# Tuning a minibinder against an acidic leucine-rich protein

The surface this binder covers runs across strands and neighbouring loops of the target, an acidic leucine-rich nuclear phosphoprotein 32 family member, and continues onto a stretch rich in aspartate and glutamate. Hydrophobic and aromatic side chains lie among the charges. The 75-residue minibinder meets this surface mainly through its third and fourth helices.

Target sequence: LEFSLRLQRLLKNKQGMELVLDNCRSYEGKIEGLTDEFEELEFLSTINVGLTSVANLPKLNKLKKLELSDNRISGGLEVLAEKCPNLTHLNLSGNKIKDLGTIEPLKKLENLKSLDLFNCEVTNLNDYRENVFKLLPQLTYLDGYDRDDKEAPDSDAEGYVEGLDDEEEDEDGM

Starting binder: EADFEALVRLVDANDDGRISPDEFERIYQAALDRYRGDERYQRYLQKLERIRYNFRRTGRLSERQRRFFRRVFRR

Co-folded model of the target and the binder:
Amino acid sequence: LEFSLRLQRLLKNKQGMELVLDNCRSYEGKIEGLTDEFEELEFLSTINVGLTSVANLPKLNKLKKLELSDNRISGGLEVLAEKCPNLTHLNLSGNKIKDLGTIEPLKKLENLKSLDLFNCEVTNLNDYRENVFKLLPQLTYLDGYDRDDKEAPDSDAEGYVEGLDDEEEDEDGM
Amino acid sequence: EADFEALVRLVDANDDGRISPDEFERIYQAALDRYRGDERYQRYLQKLERIRYNFRRTGRLSERQRRFFRRVFRR
Repeated sequence: LEFSLRLQRLLKNKQGMELVLDNCRSYEGKIEGLTDEFEELEFLSTINVGLTSVANLPKLNKLKKLELSDNRISGGLEVLAEKCPNLTHLNLSGNKIKDLGTIEPLKKLENLKSLDLFNCEVTNLNDYRENVFKLLPQLTYLDGYDRDDKEAPDSDAEGYVEGLDDEEEDEDGM
Repeated sequence: EADFEALVRLVDANDDGRISPDEFERIYQAALDRYRGDERYQRYLQKLERIRYNFRRTGRLSERQRRFFRRVFRR
């Protein structure tokens, strides 16, 4: 209910490029009320909403960044290649991703530049980073770092600028 | 009370961001204690856990991570 009401308040502006639904509760673990009428959407965040599935995603051709952290997603990622083919940044941290087979469908996201799997069981596999980069050769950043252990720049550091800033407006005001 | 000025100097000790595991643990625990009781504690805890996860592999604090700790210790 809260998820639906929050989405309804945002529906008035279908031209919006960003949609944040963080901490809303989804009743059935699914995305609700999002339609392909949000054709200009470039950023979608559904952090901590209890998702088990992304199957209800509409076609979002302009979606570049998708934040799904702290949900309960364990599979079904082929939907992302079908529905959001131009994704460049995907944050799945804190989900139930257990193995490489689960992320294999992400190979079809040819523009995928950044993937975040922190706090997923898959990070515990031997040679985790090496195997993910081999599986997804298009990927530049995994968990915020490239193949050479250089941190992604601020423009690509999706998870570090999320939501609640740590008082970044602390300046001397002169 | 922790000596936050010493911790900031430790965060800034060298240009490549290398610190020892023991030094990192001091910084980590001080930052964790700083947010104890804050309503945003869980978000800061997740950020701190991610920093530790990456430090254990790299042995370094990135410039962004050093900025984060400076901000924490100047509060």

All structures and binding effects here are model predictions, and experiments might show something different. Each mutant is compared with the parent sequence, meaning the best design so far.

## 1. R50S/R64M

Binder Arg50, in helix 3, forms a salt bridge with target Asp116 and rests on Phe118. Binder Arg64, in helix 4, pairs with target Glu151 and Asp154 and hydrogen-bonds to the backbone between them.

Predicted affinity falls sharply, and no reliable binding pose emerges. Lost charge pairing is a likely cause, though the two substitutions cannot be judged separately.

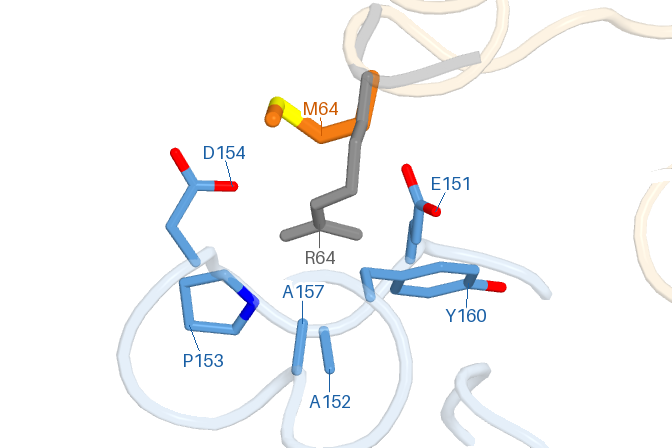
R64M overlaid on the parent's pose near target Glu151 and Asp154, with the old side chain gray, the new one orange and target residues blue. In every panel, a dashed line is a polar contact in that particular model; some don't hold up in repeat predictions, and the text doesn't count them.

## 2. Y53R/T58M

In helix 3, Tyr53 lies against target Phe118 and Asp143, hydrogen-bonding to the latter, while Thr58 touches target Asp149.

This mutant is far inferior by the score and cannot be placed confidently on the target. Arginine may be a poor replacement for a ring beside Phe118, but the methionine could also contribute.

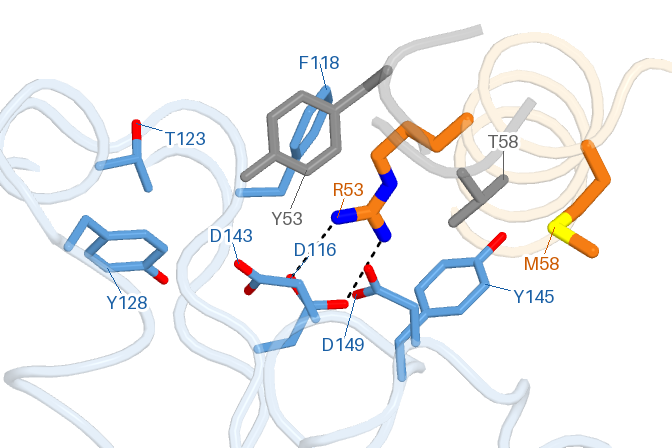
Y53R/T58M with target Phe118, Asp143 and Asp149.

## 3. Q42Y/E49K

Earlier in helix 3, Gln42 has no stable target contact, and Glu49 only grazes target Phe118.

Predicted affinity rises greatly, and this mutant becomes the parent sequence. Tyr42 sits against target Asn23 and Ile47 and hydrogen-bonds to Asn23. Lys49 forms a salt bridge with target Asp70 and leans on Phe118. The pose shifts, bringing binder Gln46 against target Ile47 and Ser69, while binder Tyr53 loses its hydrogen bond. Added ring packing and a charge reversal beside an aspartate both plausibly help.

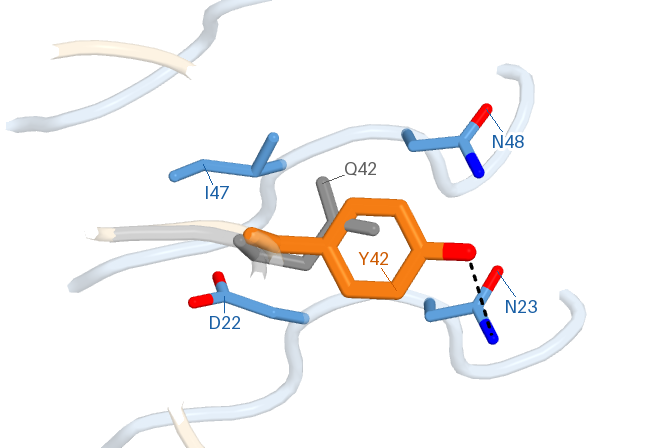
Q42Y with target Asp22, Asn23 and Ile47, the old binder overlaid on the new pose.

## 4. Y42N

Asparagine replaces the binder's new Tyr42, which contacts target Asn23 and Ile47.

The mutant is expected to be a much weaker binder. Asn42 finds no lasting partner, and in the shifted pose binder Gln46 leaves target Ile47 and Ser69. Since Lys49 is still present, this isolates a contribution from the tyrosine, whose reach and surface a short amide apparently cannot supply.

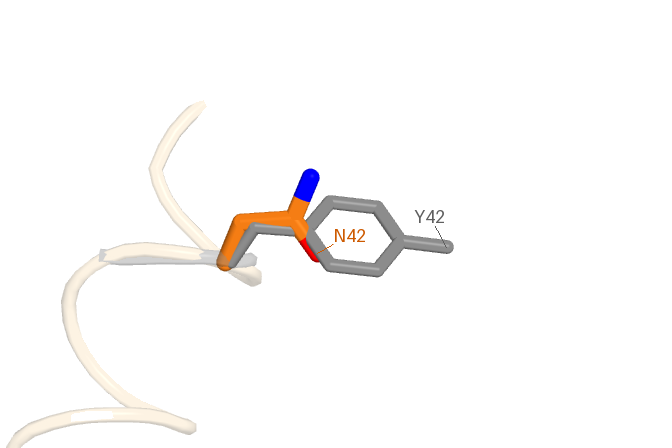
Y42N with the old binder overlaid on the new pose and no target residue near enough to draw.

## 5. Q46I

Gln46, in helix 3, touches target Ile47 and Ser69 and hydrogen-bonds to Ser69, Asp70 and Ser93.

Predicted affinity rises, so Q46I joins Q42Y/E49K in the parent sequence. Ile46 keeps the packing against target Ile47 and Ser69 without those hydrogen bonds. Interface hydrogen bonds must repay the cost of stripping water from polar groups, so a nonpolar side chain may be the better bargain here.

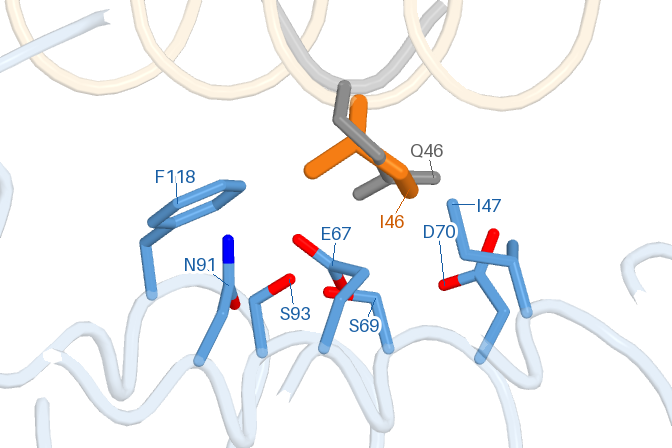
Q46I with target Ile47, Ser69, Asp70 and Ser93.

## 6. Y53F

This substitution removes the hydroxyl from binder Tyr53, which now rests on target Phe118, Thr123 and Asp143.

Predicted affinity is essentially unchanged, and the parent sequence keeps tyrosine. Phenylalanine touches the same residues, suggesting that the ring does the work.

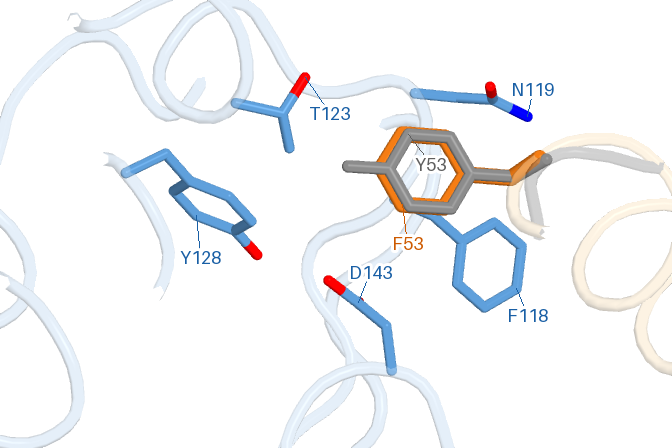
Y53F with target Phe118, Thr123 and Asp143.

## 7. L45F/Y53R

In helix 3, Leu45 brushes target Asp70, while Tyr53 covers target Phe118, Thr123 and Asp143.

By the score the mutant is far inferior, and its pose is uncertain. Both mutants containing Y53R fare badly whereas Y53F is tolerated. That points to a need for an aromatic ring, although arginine is never tested alone.

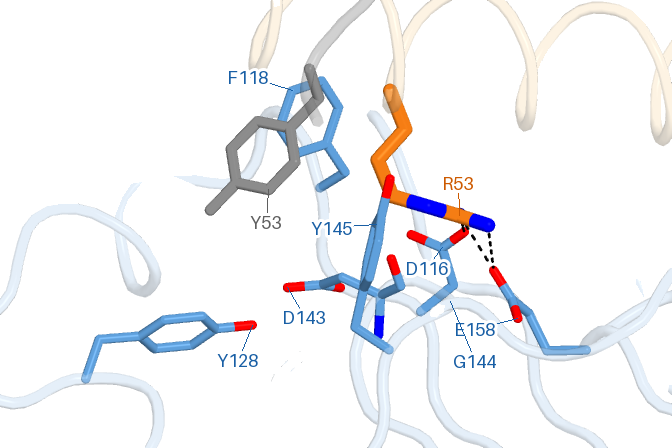
Y53R with target Asp116, Phe118 and Asp143.

## 8. F68V

Phe68, in the binder's fourth helix, makes no consistent contact with the target.

Predicted affinity falls steeply. Valine makes none either, but the pose moves: binder Tyr42 and Arg50 lose packing against target Asp22 and Asp143 respectively, while binder Arg71 gains a salt bridge to target Glu169. Direct contacts at position 68 do not explain the result. The large ring may support the binder's own fold.

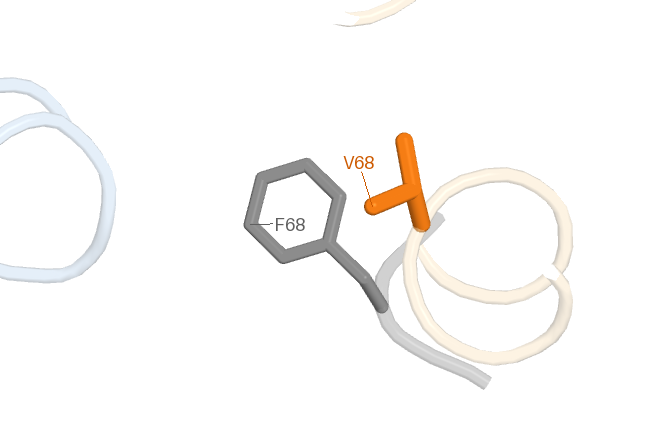
F68V, with no target residue close enough to show.

## 9. N54Q/S62T

Asn54, in helix 3, hydrogen-bonds to the backbone of target Asp143 and touches Tyr145. Binder Ser62, in the following loop, hydrogen-bonds to target Glu151.

A much weaker binder is expected. Thr62 keeps its hydrogen bond, but Gln54 retains only the Tyr145 contact. As the pose shifts, binder Tyr53 and Arg57 lose packing against target Thr123 and Arg129. Glutamine may be too long for the backbone bond, though an effect of threonine cannot be excluded.

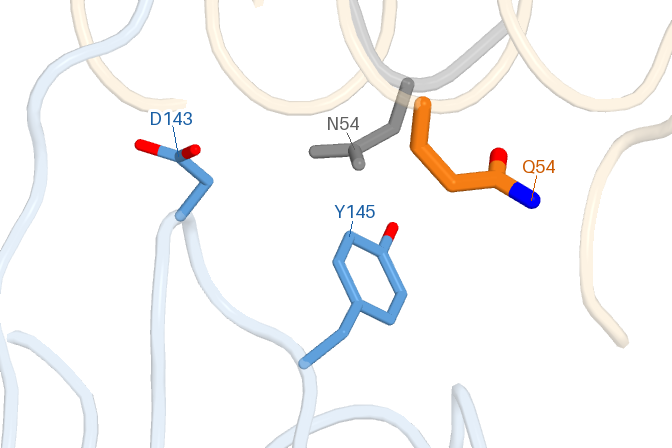
N54Q with target Asp143 and Tyr145.

## 10. R67Y

Arg67, in helix 4, pairs with target Asp154 in the starting design but has no persistent partner in the current parent sequence.

The mutant is about level by the score and is not carried forward. Tyr67 merely skims target Asp170, so this position appears peripheral.

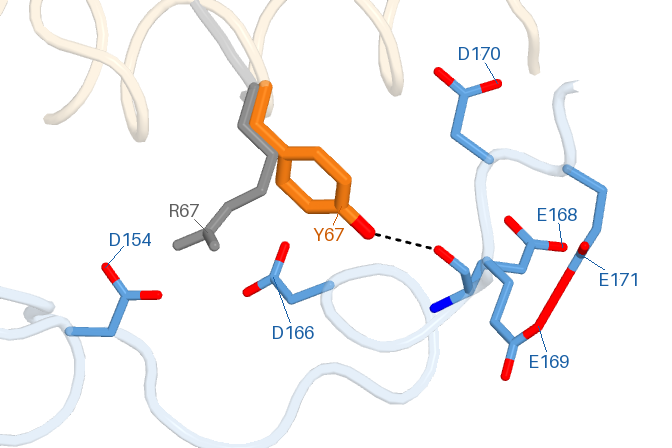
R67Y with target Asp154, Glu169 and Asp170.

## 11. I19P/F68V

Neither the binder's loop residue Ile19 nor its Phe68 steadily touches the target.

Predicted affinity falls a long way. The new residues also lack stable contacts, yet the binder shifts. Its Tyr42 loses Asp22 packing and the Asn23 hydrogen bond, and Ile46 leaves target Ile47, although binder Arg43 gains a salt bridge to target Asp22. F68V is damaging alone and may suffice to explain this, leaving the proline's effect unknown.

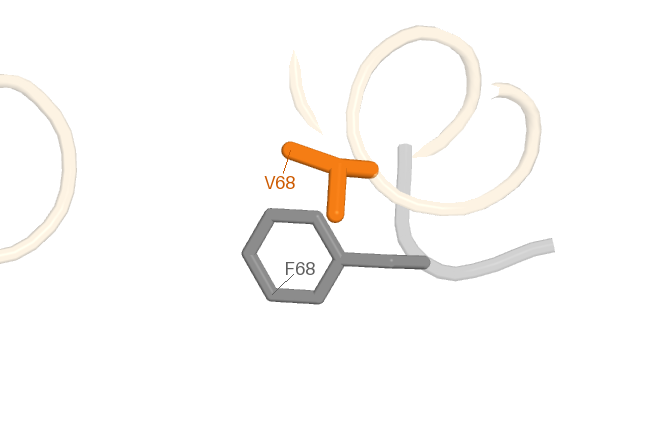
F68V in the double mutant, with no target residue within drawing range.

## 12. N54M/R74Y

Binder Asn54 engages the target's Asp143 backbone and Tyr145, whereas Arg74, late in helix 4, has no regular partner.

This mutant is expected to bind far more weakly, and it has no dependable pose. Methionine cannot reproduce the amide's hydrogen bond. Together with mutant 9, this suggests a preference for asparagine, though each includes a second substitution.

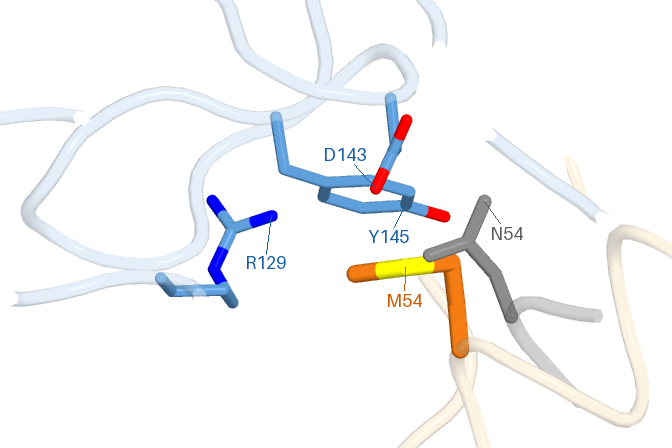
N54M with target Arg129, Asp143 and Tyr145.

## 13. R43E/R75Q

Arg43, in helix 3, lightly touches target Asp22, Phe43, Ile47, Val161 and Leu164. The binder's terminal Arg75 holds no steady contact.

The result is far inferior by the score. Glu43 has no stable partner, and Gln75 only brushes target Glu171 and Asp172. In the altered pose, binder Tyr42 loses target Asp22 and Asn23. Repulsion from Asp22, or reduced positive charge overall, could be responsible.

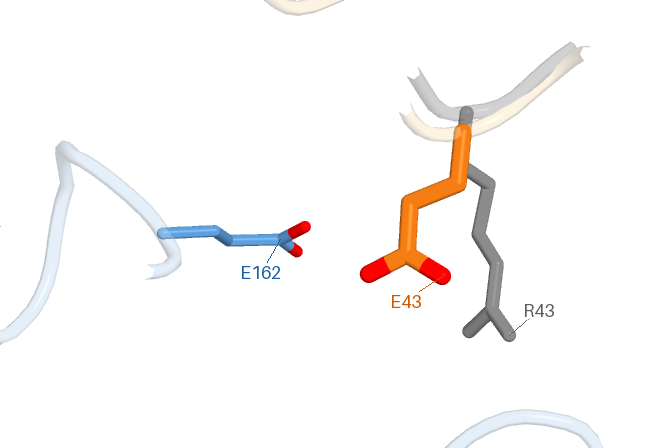
R43E with target Glu162, the old binder overlaid on the new pose.

## 14. R43N/R71H

Binder Arg43, with its glancing contacts around target Asp22, now becomes neutral. Histidine replaces Arg71 of helix 4, which grazes target Glu167.

Predicted affinity falls markedly. Asn43 just reaches target Ile47 and Val161, and His71 just reaches target Glu169 and Asp170. The pose shifts, and binder Tyr42 loses its packing against target Asp22. These small changes hardly explain so large a drop, but longer-range attraction to the acidic surface may matter.

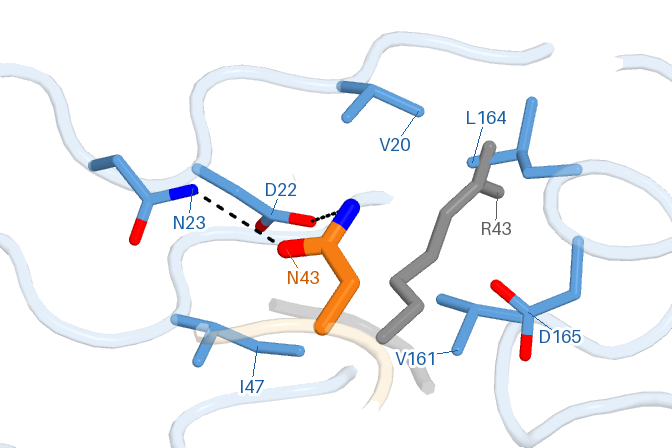
R43N with target Asp22, Ile47, Val161 and Leu164.

## 15. R57L/R71P

Arg57, in helix 3, forms a salt bridge with target Asp149 while lying against the like-charged target Arg129. Binder Arg71 makes only slight contact with target Glu167.

The mutant is expected to be a far weaker binder, with no trustworthy placement on the target. Leucine removes a possible repulsion but also the salt bridge, and proline may disrupt helix 4. Either could account for the loss.

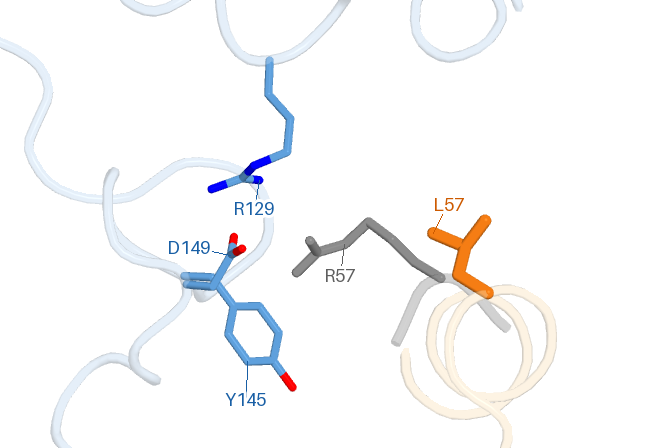
R57L with target Arg129, Tyr145 and Asp149.

## 16. K49R

Binder Lys49 forms a salt bridge with target Asp70, and arginine preserves its charge.

The mutant is inferior by the score, so lysine stays. Arg49 keeps the bridge and also lies against target Phe118, so the contacts do not explain the decline. The bulkier charged group may simply fit less comfortably.

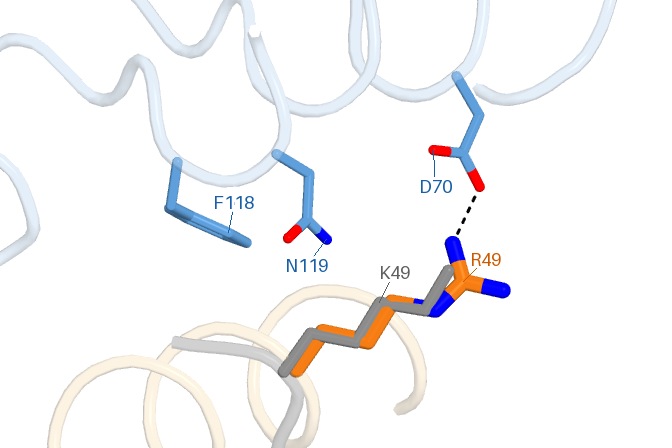
K49R with target Asp70, Phe118 and Asn119.

## The resulting design

The best design is mutant 5, carrying Q42Y/Q46I/E49K. It is far superior to the starting binder by the score, and its interface is predicted with confidence.

Final binder: EADFEALVRLVDANDDGRISPDEFERIYQAALDRYRGDERYYRYLIKLKRIRYNFRRTGRLSERQRRFFRRVFRR

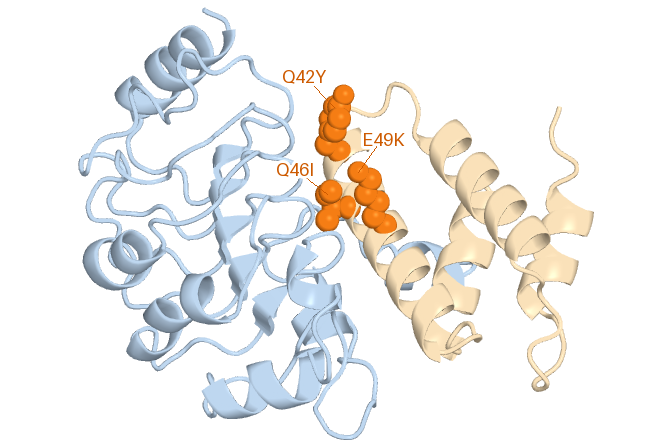
The final complex, with the target pale blue, the binder pale orange and the Q42Y/Q46I/E49K side chains as orange spheres.

## What this target wants from a binder

The predictions favor a third helix that mixes packing groups with positive charges. Position 42 suits tyrosine against target Asn23 and Ile47, position 46 suits nonpolar isoleucine, and position 53 accepts either tyrosine or phenylalanine beside target Phe118. At position 49, lysine is preferred to arginine opposite target Asp70.

The modelled interface also pairs binder Arg50, Arg57 and Arg64 with target Asp116, Asp149 and Asp154, and binder Asn54 with the target's Asp143 backbone. These look worth keeping, although they are changed only in double mutants. Binder Ser62 and Gln65 add hydrogen bonds to target Glu151.

The predictions argue against shrinking binder Tyr42 or Phe68, even though the latter has no steady target contact. Less directly, they disfavor arginine at position 53, proline in helix 4, and removing the positive charge at position 43.